Student: The target is a bacterial L-dopachrome isomerase: MPLMRVETNLELTAEQEKEKNAIFSTAVAEMLQKEEKWVMSLVESGRTLSFGGSVEPAAFVELKSIGLRETSCAPLSAQICALLHRELNIPADRVYIEFKDAERGFFGWNGGTFA
The starting antibody Fv is: VH: QVQLPESGPRLVKPSETLSLTCSVSGESISNSAHSWTWIRQHPGKGLEWIGNIHSMGTTRYSPSLKTRLTISIDTSKNQFYLRLNSATAADTAVYYCARFGYTFTAGKGGEYLDVVWGQGTTVTVSS VL: DIVMTQSPLSLPVTPGEPASISCRSSQSVQDSDDVNVLDWYLQKPGQSPQLLIYLASNRASGVPDRFSGSGSGTYFTLKISRVEAEDVGVYYCMQDLRYPFTFGQGTKVEIK

In silico complex, binder last:
Amino acid sequence: MPLMRVETNLELTAEQEKEKNAIFSTAVAEMLQKEEKWVMSLVESGRTLSFGGSVEPAAFVELKSIGLRETSCAPLSAQICALLHRELNIPADRVYIEFKDAERGFFGWNGGTFA
Amino acid sequence: QVQLPESGPRLVKPSETLSLTCSVSGESISNSAHSWTWIRQHPGKGLEWIGNIHSMGTTRYSPSLKTRLTISIDTSKNQFYLRLNSATAADTAVYYCARFGYTFTAGKGGEYLDVVWGQGTTVTVSS
Amino acid sequence: DIVMTQSPLSLPVTPGEPASISCRSSQSVQDSDDVNVLDWYLQKPGQSPQLLIYLASNRASGVPDRFSGSGSGTYFTLKISRVEAEDVGVYYCMQDLRYPFTFGQGTKVEIK
Repeated sequence: MPLMRVETNLELTAEQEKEKNAIFSTAVAEMLQKEEKWVMSLVESGRTLSFGGSVEPAAFVELKSIGLRETSCAPLSAQICALLHRELNIPADRVYIEFKDAERGFFGWNGGTFA
Repeated sequence: QVQLPESGPRLVKPSETLSLTCSVSGESISNSAHSWTWIRQHPGKGLEWIGNIHSMGTTRYSPSLKTRLTISIDTSKNQFYLRLNSATAADTAVYYCARFGYTFTAGKGGEYLDVVWGQGTTVTVSS
Repeated sequence: DIVMTQSPLSLPVTPGEPASISCRSSQSVQDSDDVNVLDWYLQKPGQSPQLLIYLASNRASGVPDRFSGSGSGTYFTLKISRVEAEDVGVYYCMQDLRYPFTFGQGTKVEIK
């Protein structure tokens, strides 16, 4: 069920996007303790994106999952920031993360919901 | 061994600021998975959560105290702090610092909660 | 705010006998994956609180297996299968699903 979307102003080649996306997919599975077969990962580079009026490296991240508690968000934010710093060299203070807790009945898959 | 001794004045006059320090030993306060927490216990009463701070400086406060409360952190001193302005007799309590640890452990099958408490310090607000 | 209500508030016990404490919340303490974010603490006389049970039913490290937690949603129970003298103190339930985190008013367990 987890979905992580990363949008960045960094310019990555298609091969680099594939490589980073695979790393992020595995990382999300580990961070949330969920099987990777349920993880959807998306990397979108080359975005027109600024933060604080600056076009220096930055990212917006959305992490959506069933069972995502507010008390987990600060630790997850730290792990996501560490991941983006290691893999993309984006500093933590230039990353916004939106966490979305998904209700089972509003999260669809395979023609149904997770309800 | 992680220890969280509390320190600060034991007597505070009404309208003055109640200020406490939690000194963290045995681990770094910079661990981003940890929530550095203040909890108090009024005389003969139960526990009340006051607020917390994370290493990046993000805070959450009890709504009843929010207008008077500041929690801050100094990672270079391995300390975090409580400031409660405009103290009244109702603020008389034992004050605890605590560390809440929410961790995911590979191969352990899920999330774990680990909590370490300080020994507590009594603060009396009296003229 | 989620109000946590414990019963009983005072529980005199005989060593070797079972004991049970209930905790009721004003709102569900389940997350969206139906995990119960409800913890139990013991504060022994003159000591700081210590974690006994987290997420309704998991024993913290070093906690004897005579302690067990159960329940779901808005009603939870802590059981001590065979009370020992060292089990005296005040027991608190706590929810840490939603800010502000809140405790029950406490249950004082003492040997009669």

Tutor: Every structure and outcome here comes from computing and comparing predicted complexes, not from measurement.

Student: Numbering sequentially along each chain, with H: for heavy, L: for light and no prefix for the target, what do N to S at position H:31 and F to L at position H:104 do?

Tutor: H:N31, in CDR-H1, has no consistent target contact, while H:F104, in CDR-H3, rests against Q33. Predicted affinity is about the same, so the starting design remains the template, our best so far. The serine finds no steady partner, and the leucine still meets Q33, apparently standing in for the ring.

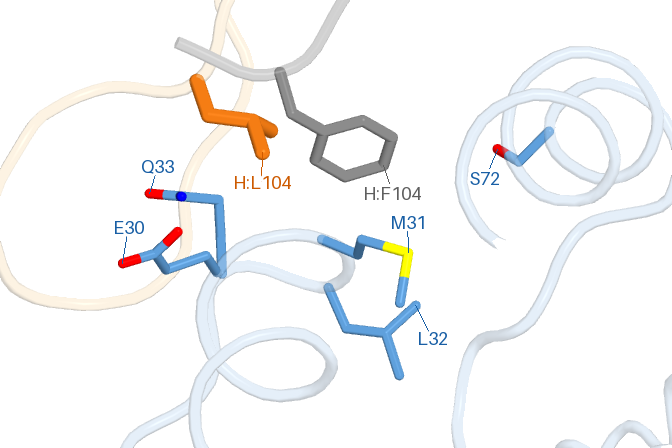
F to L at position H:104, with the old side chain gray, the new one orange, and target residues including L32 and Q33 blue. Only one of the repeated predictions is pictured each time, with dashes for its possible hydrogen bonds; a bond that most other predictions lack is treated as absent in the text.

Student: And F to L at position H:104 alone?

Tutor: Replacing just the ring beside Q33 leaves the prediction essentially level, and the edit is not kept. The leucine now lies against L76, suggesting that this patch accommodates either hydrophobic side chain.

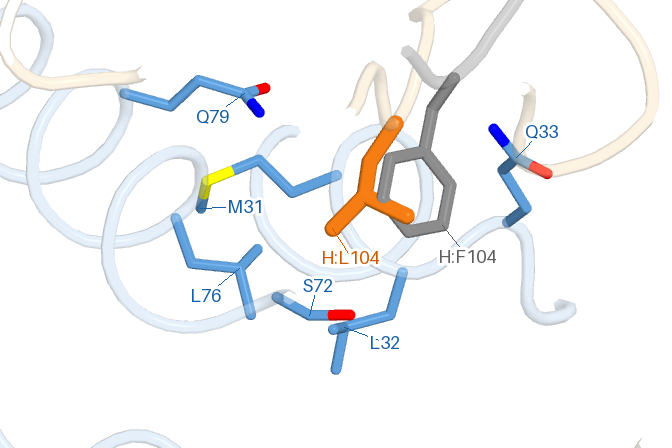
F to L at position H:104, near target Q33, S72 and L76.

Student: What about S to D at position L:32?

Tutor: This CDR-L1 serine hydrogen-bonds to D101 and the backbone of G67. The variant is predicted to bind more weakly, so serine stays. No reliable placement emerges, but aspartate would plausibly repel D101, and it lacks serine's hydrogen-donating hydroxyl.

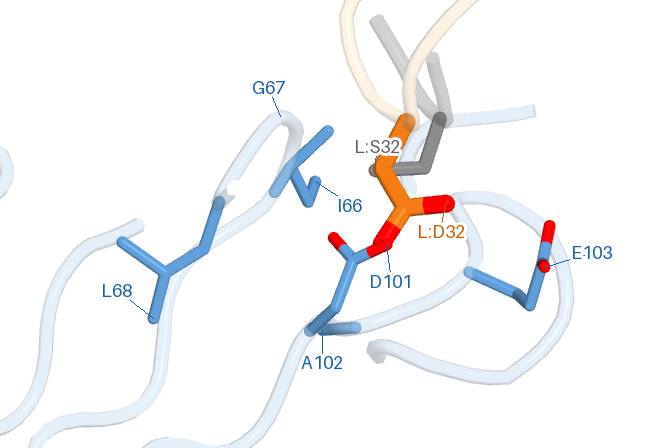
S to D at position L:32, overlaid on the template's pose beside target G67 and D101.

Student: How does V to Y at position L:37 fare?

Tutor: L:V37, also in CDR-L1, sits against R69. Tyrosine comes out behind in the prediction and is dropped. Its contacts are uncertain because the complex is not confidently modelled; the ring may be too large for the space.

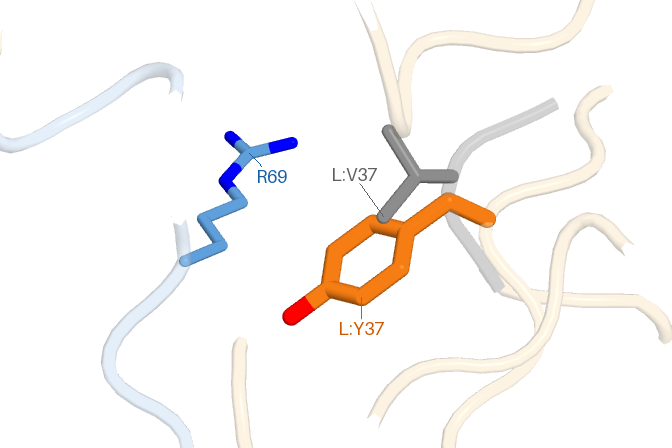
V to Y at position L:37, beside target R69.

Student: Suppose we pair A to P at position H:106 with Y to R at position L:99?

Tutor: H:A106, in CDR-H3, grazes E30 and Q33, and L:Y99, in CDR-L3, leans on E70. Predicted binding hardly changes, so the template stands. Proline brushes E30, and arginine forms a salt bridge with E70. Elsewhere, H:F104 gains contact with P75 and L76, and H:E111 hydrogen-bonds to S72. The cost of stripping water from charged groups may offset these additions.

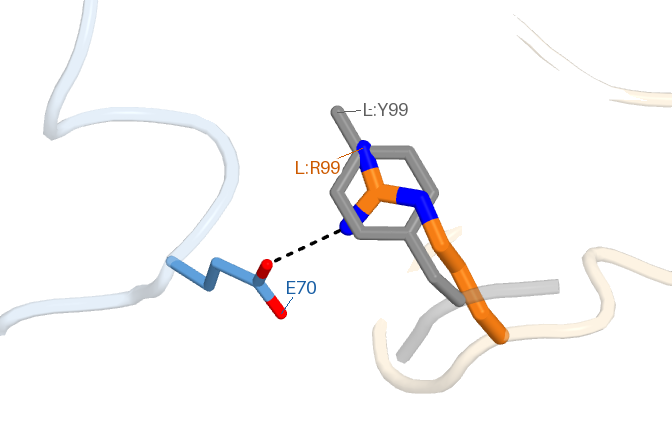
Y to R at position L:99, beside target E70.

Student: What happens with S to Y at position H:32?

Tutor: This CDR-H1 serine only skims A74, P75 and A78. The modelled interface improves, and the variant becomes the template. Tyrosine settles against A78 and Q79, probably because its ring covers a helical surface that serine can scarcely reach.

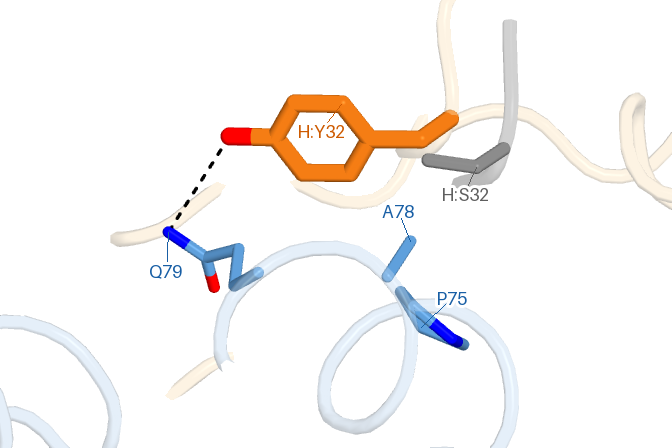
S to Y at position H:32, with target P75, A78 and Q79.

Student: What of T to I at position H:105 with D to N at position L:33?

Tutor: H:T105, in CDR-H3, lightly touches Q33. L:D33, in CDR-L1, forms salt bridges with K34 and R104 and contacts I66. Predicted affinity is much lower, and neither edit is kept. There is no dependable pose to inspect. Losing the negative charge between two basic residues is a likely cause, though the isoleucine could contribute.

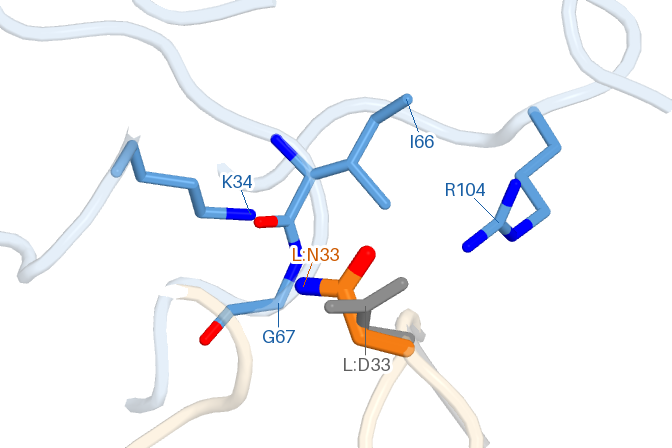
D to N at position L:33, overlaid on the template's pose near target K34, I66 and R104.

Student: And H to Y at position H:54?

Tutor: The histidine, in CDR-H2, lies against A74. With tyrosine the modelled interface deteriorates, so the template is unchanged. The new side chain meets P75 and hydrogen-bonds to the backbone of T71, reasonable contacts that do not explain the decline.

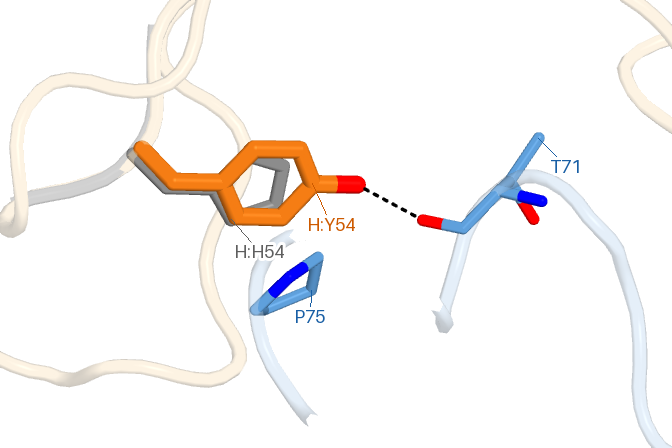
H to Y at position H:54, with the template overlaid on the new pose near target T71 and P75.

Student: What does L to F at position L:97 do?

Tutor: This CDR-L3 leucine presses against R69. The variant comes out behind in the prediction and is set aside. Phenylalanine touches the same arginine, so the contacts offer no clear reason; perhaps the rigid ring fits these particular surroundings less well.

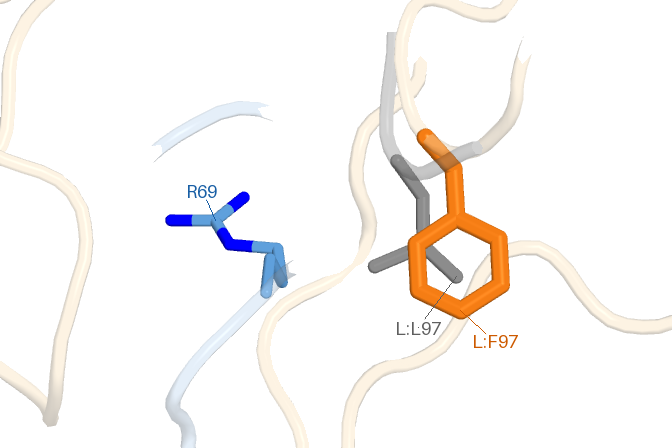
L to F at position L:97, beside target R69.

Student: How about Y to N at position H:32 with D to S at position L:33?

Tutor: H:Y32 covers A78 and Q79, while L:D33 pairs with K34 and R104 and touches I66. This variant is predicted to bind far more weakly, and the template keeps both residues. The binder cannot be placed with confidence. Losing the ring and losing the charge could each hurt, and their shares cannot be separated.

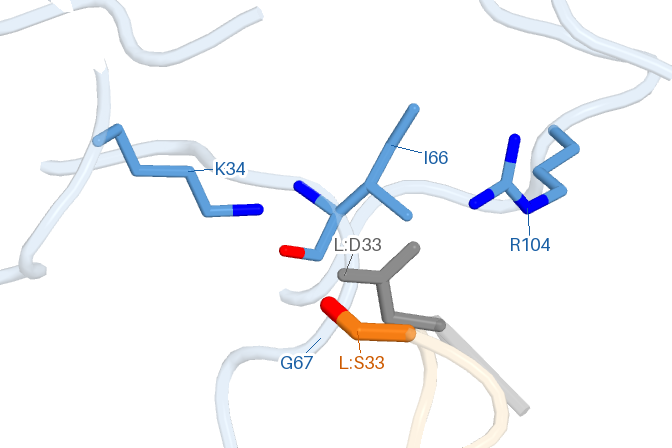
D to S at position L:33, overlaid on the template's pose near target K34, I66 and R104.

Student: What follows from G to S at position H:110, Y to S at position H:112 and L to N at position L:97?

Tutor: In CDR-H3, H:G110 grazes R69 and S72, and H:Y112 rests on T71 and hydrogen-bonds to its backbone. L:L97 flanks R69. The modelled interface deteriorates sharply, so none of these is carried forward. The new contacts are unresolved. Trading two sizeable side chains for small polar ones may remove support around R69 and T71, and replacing glycine could strain the loop.

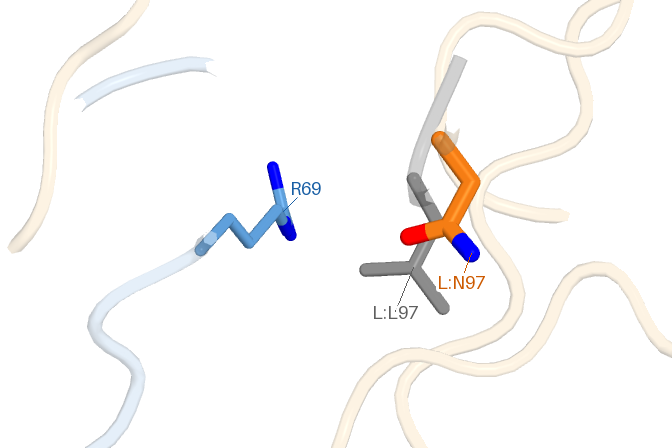
L to N at position L:97, beside target R69.

Student: And A to F at position H:33?

Tutor: This CDR-H1 alanine just reaches P75. The variant roughly ties with the template in the prediction and is not adopted. Phenylalanine contacts Q79, H:Y32 extends to A82, and H:M56 meets A78. Why the added contacts bring no clear benefit is not evident.

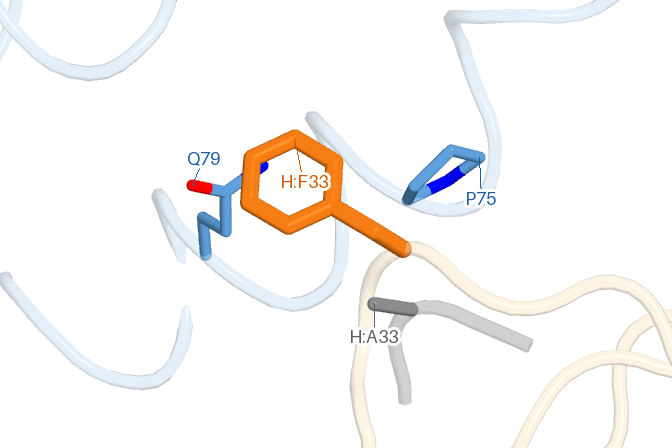
A to F at position H:33, with target P75 and Q79.

Student: What about combining H to Y at position H:54, D to E at position L:96 and L to F at position L:97?

Tutor: H:H54 contacts A74, L:D96 in CDR-L3 brushes T71, and L:L97 lies along R69. The combination is predicted to bind more tightly and becomes the template. H:Y54 now covers both A74 and P75 while hydrogen-bonding to the backbone of T71. L:E96 still only brushes T71, and L:F97 stays on R69. The tyrosine and phenylalanine each lower predicted affinity alone, so the edits seem to depend on one another. The longer glutamate might adjust how the loops sit, but no variant isolates it.

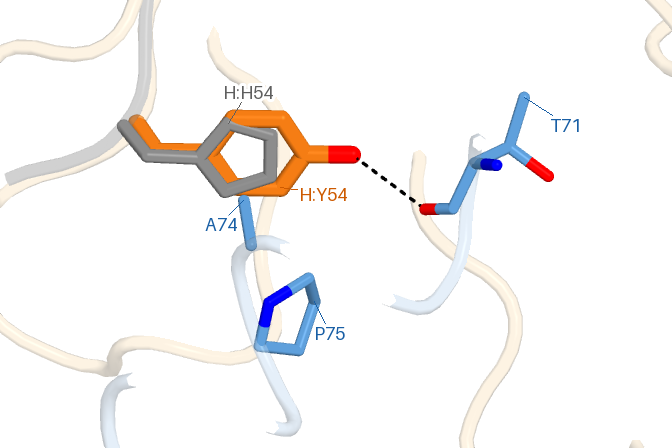
H to Y at position H:54, with target T71, A74 and P75.

Student: How do A to F at position H:33 and H to Y at position H:34 fare together?

Tutor: H:A33 skims P75, and its CDR-H1 neighbour H:H34 has no lasting target contact. Predicted affinity is higher, and both edits join the template. H:F33 only grazes Q33 and P75, and H:Y34 has no steady partner. Elsewhere, H:M56 gains A78, while H:Y102 hydrogen-bonds to the backbone of M31 and, through its own backbone, to Q33. The hydrogen bond from H:Y54 to T71 and the salt bridge from H:E111 to R69 disappear. The benefit may be indirect, through reshaping of nearby loops. Neither edit can take sole credit, since the phenylalanine's neutral result belongs to a different template.

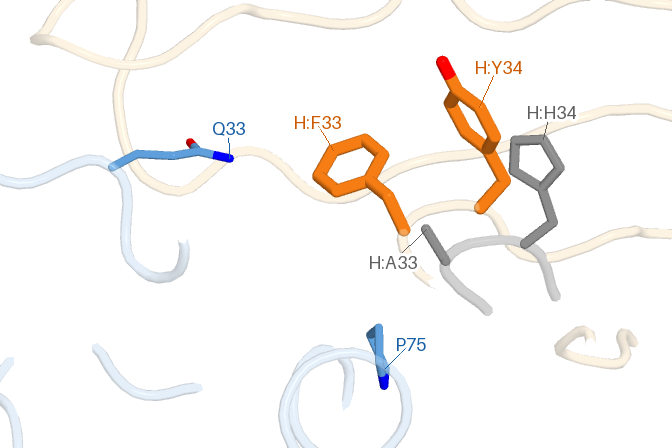
A to F at position H:33 and H to Y at position H:34, with target Q33 and P75.

Student: Which design is best overall?

Tutor: This template, which comes out far ahead of the start in the prediction and has a confidently modelled interface. It carries H:Y32, H:F33, H:Y34, H:Y54, L:E96 and L:F97: VH: QVQLPESGPRLVKPSETLSLTCSVSGESISNYFYSWTWIRQHPGKGLEWIGNIYSMGTTRYSPSLKTRLTISIDTSKNQFYLRLNSATAADTAVYYCARFGYTFTAGKGGEYLDVVWGQGTTVTVSS VL: DIVMTQSPLSLPVTPGEPASISCRSSQSVQDSDDVNVLDWYLQKPGQSPQLLIYLASNRASGVPDRFSGSGSGTYFTLKISRVEAEDVGVYYCMQEFRYPFTFGQGTKVEIK

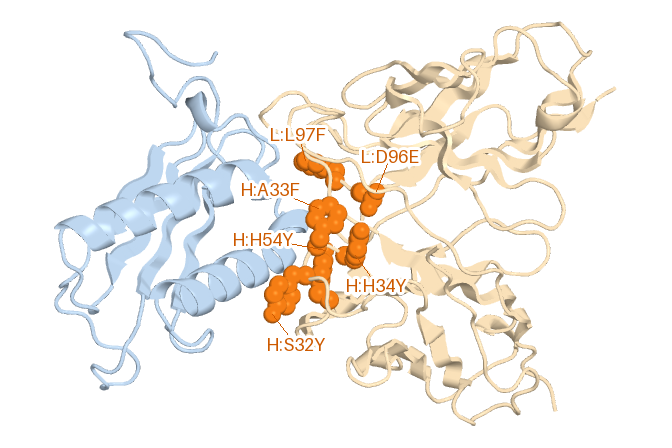
The final complex, with the target pale blue, the binder pale orange, and side chains that differ from the start as orange spheres.

Student: So what does this target want from a binder?

Tutor: The predictions favor broad side chains over the helix from A74 to A82: tyrosine at H:32, supported by H:Y54 and H:M56. In CDR-H3, H:Y102 supplies hydrogen bonds, and hydrophobic H:F104 lies against L32, L68 and S72, though leucine serves about as well in the starting design.

They also favor complementary charges, with L:D33 between K34 and R104, L:D31 at R69 and H:R60 at E70. A small hydrogen-bond donor suits L:32, compact valine suits L:37, and aromatic L:Y99 and L:F101 cover T71.

They disfavor aspartate at L:32, tyrosine at L:37, and the combinations that neutralize L:D33 or put small polar residues at H:112 and L:97. Some residues are best kept in sets: H:Y54 and L:F97 come out ahead only when combined with each other and L:E96, and the gain with H:F33 appears alongside H:Y34.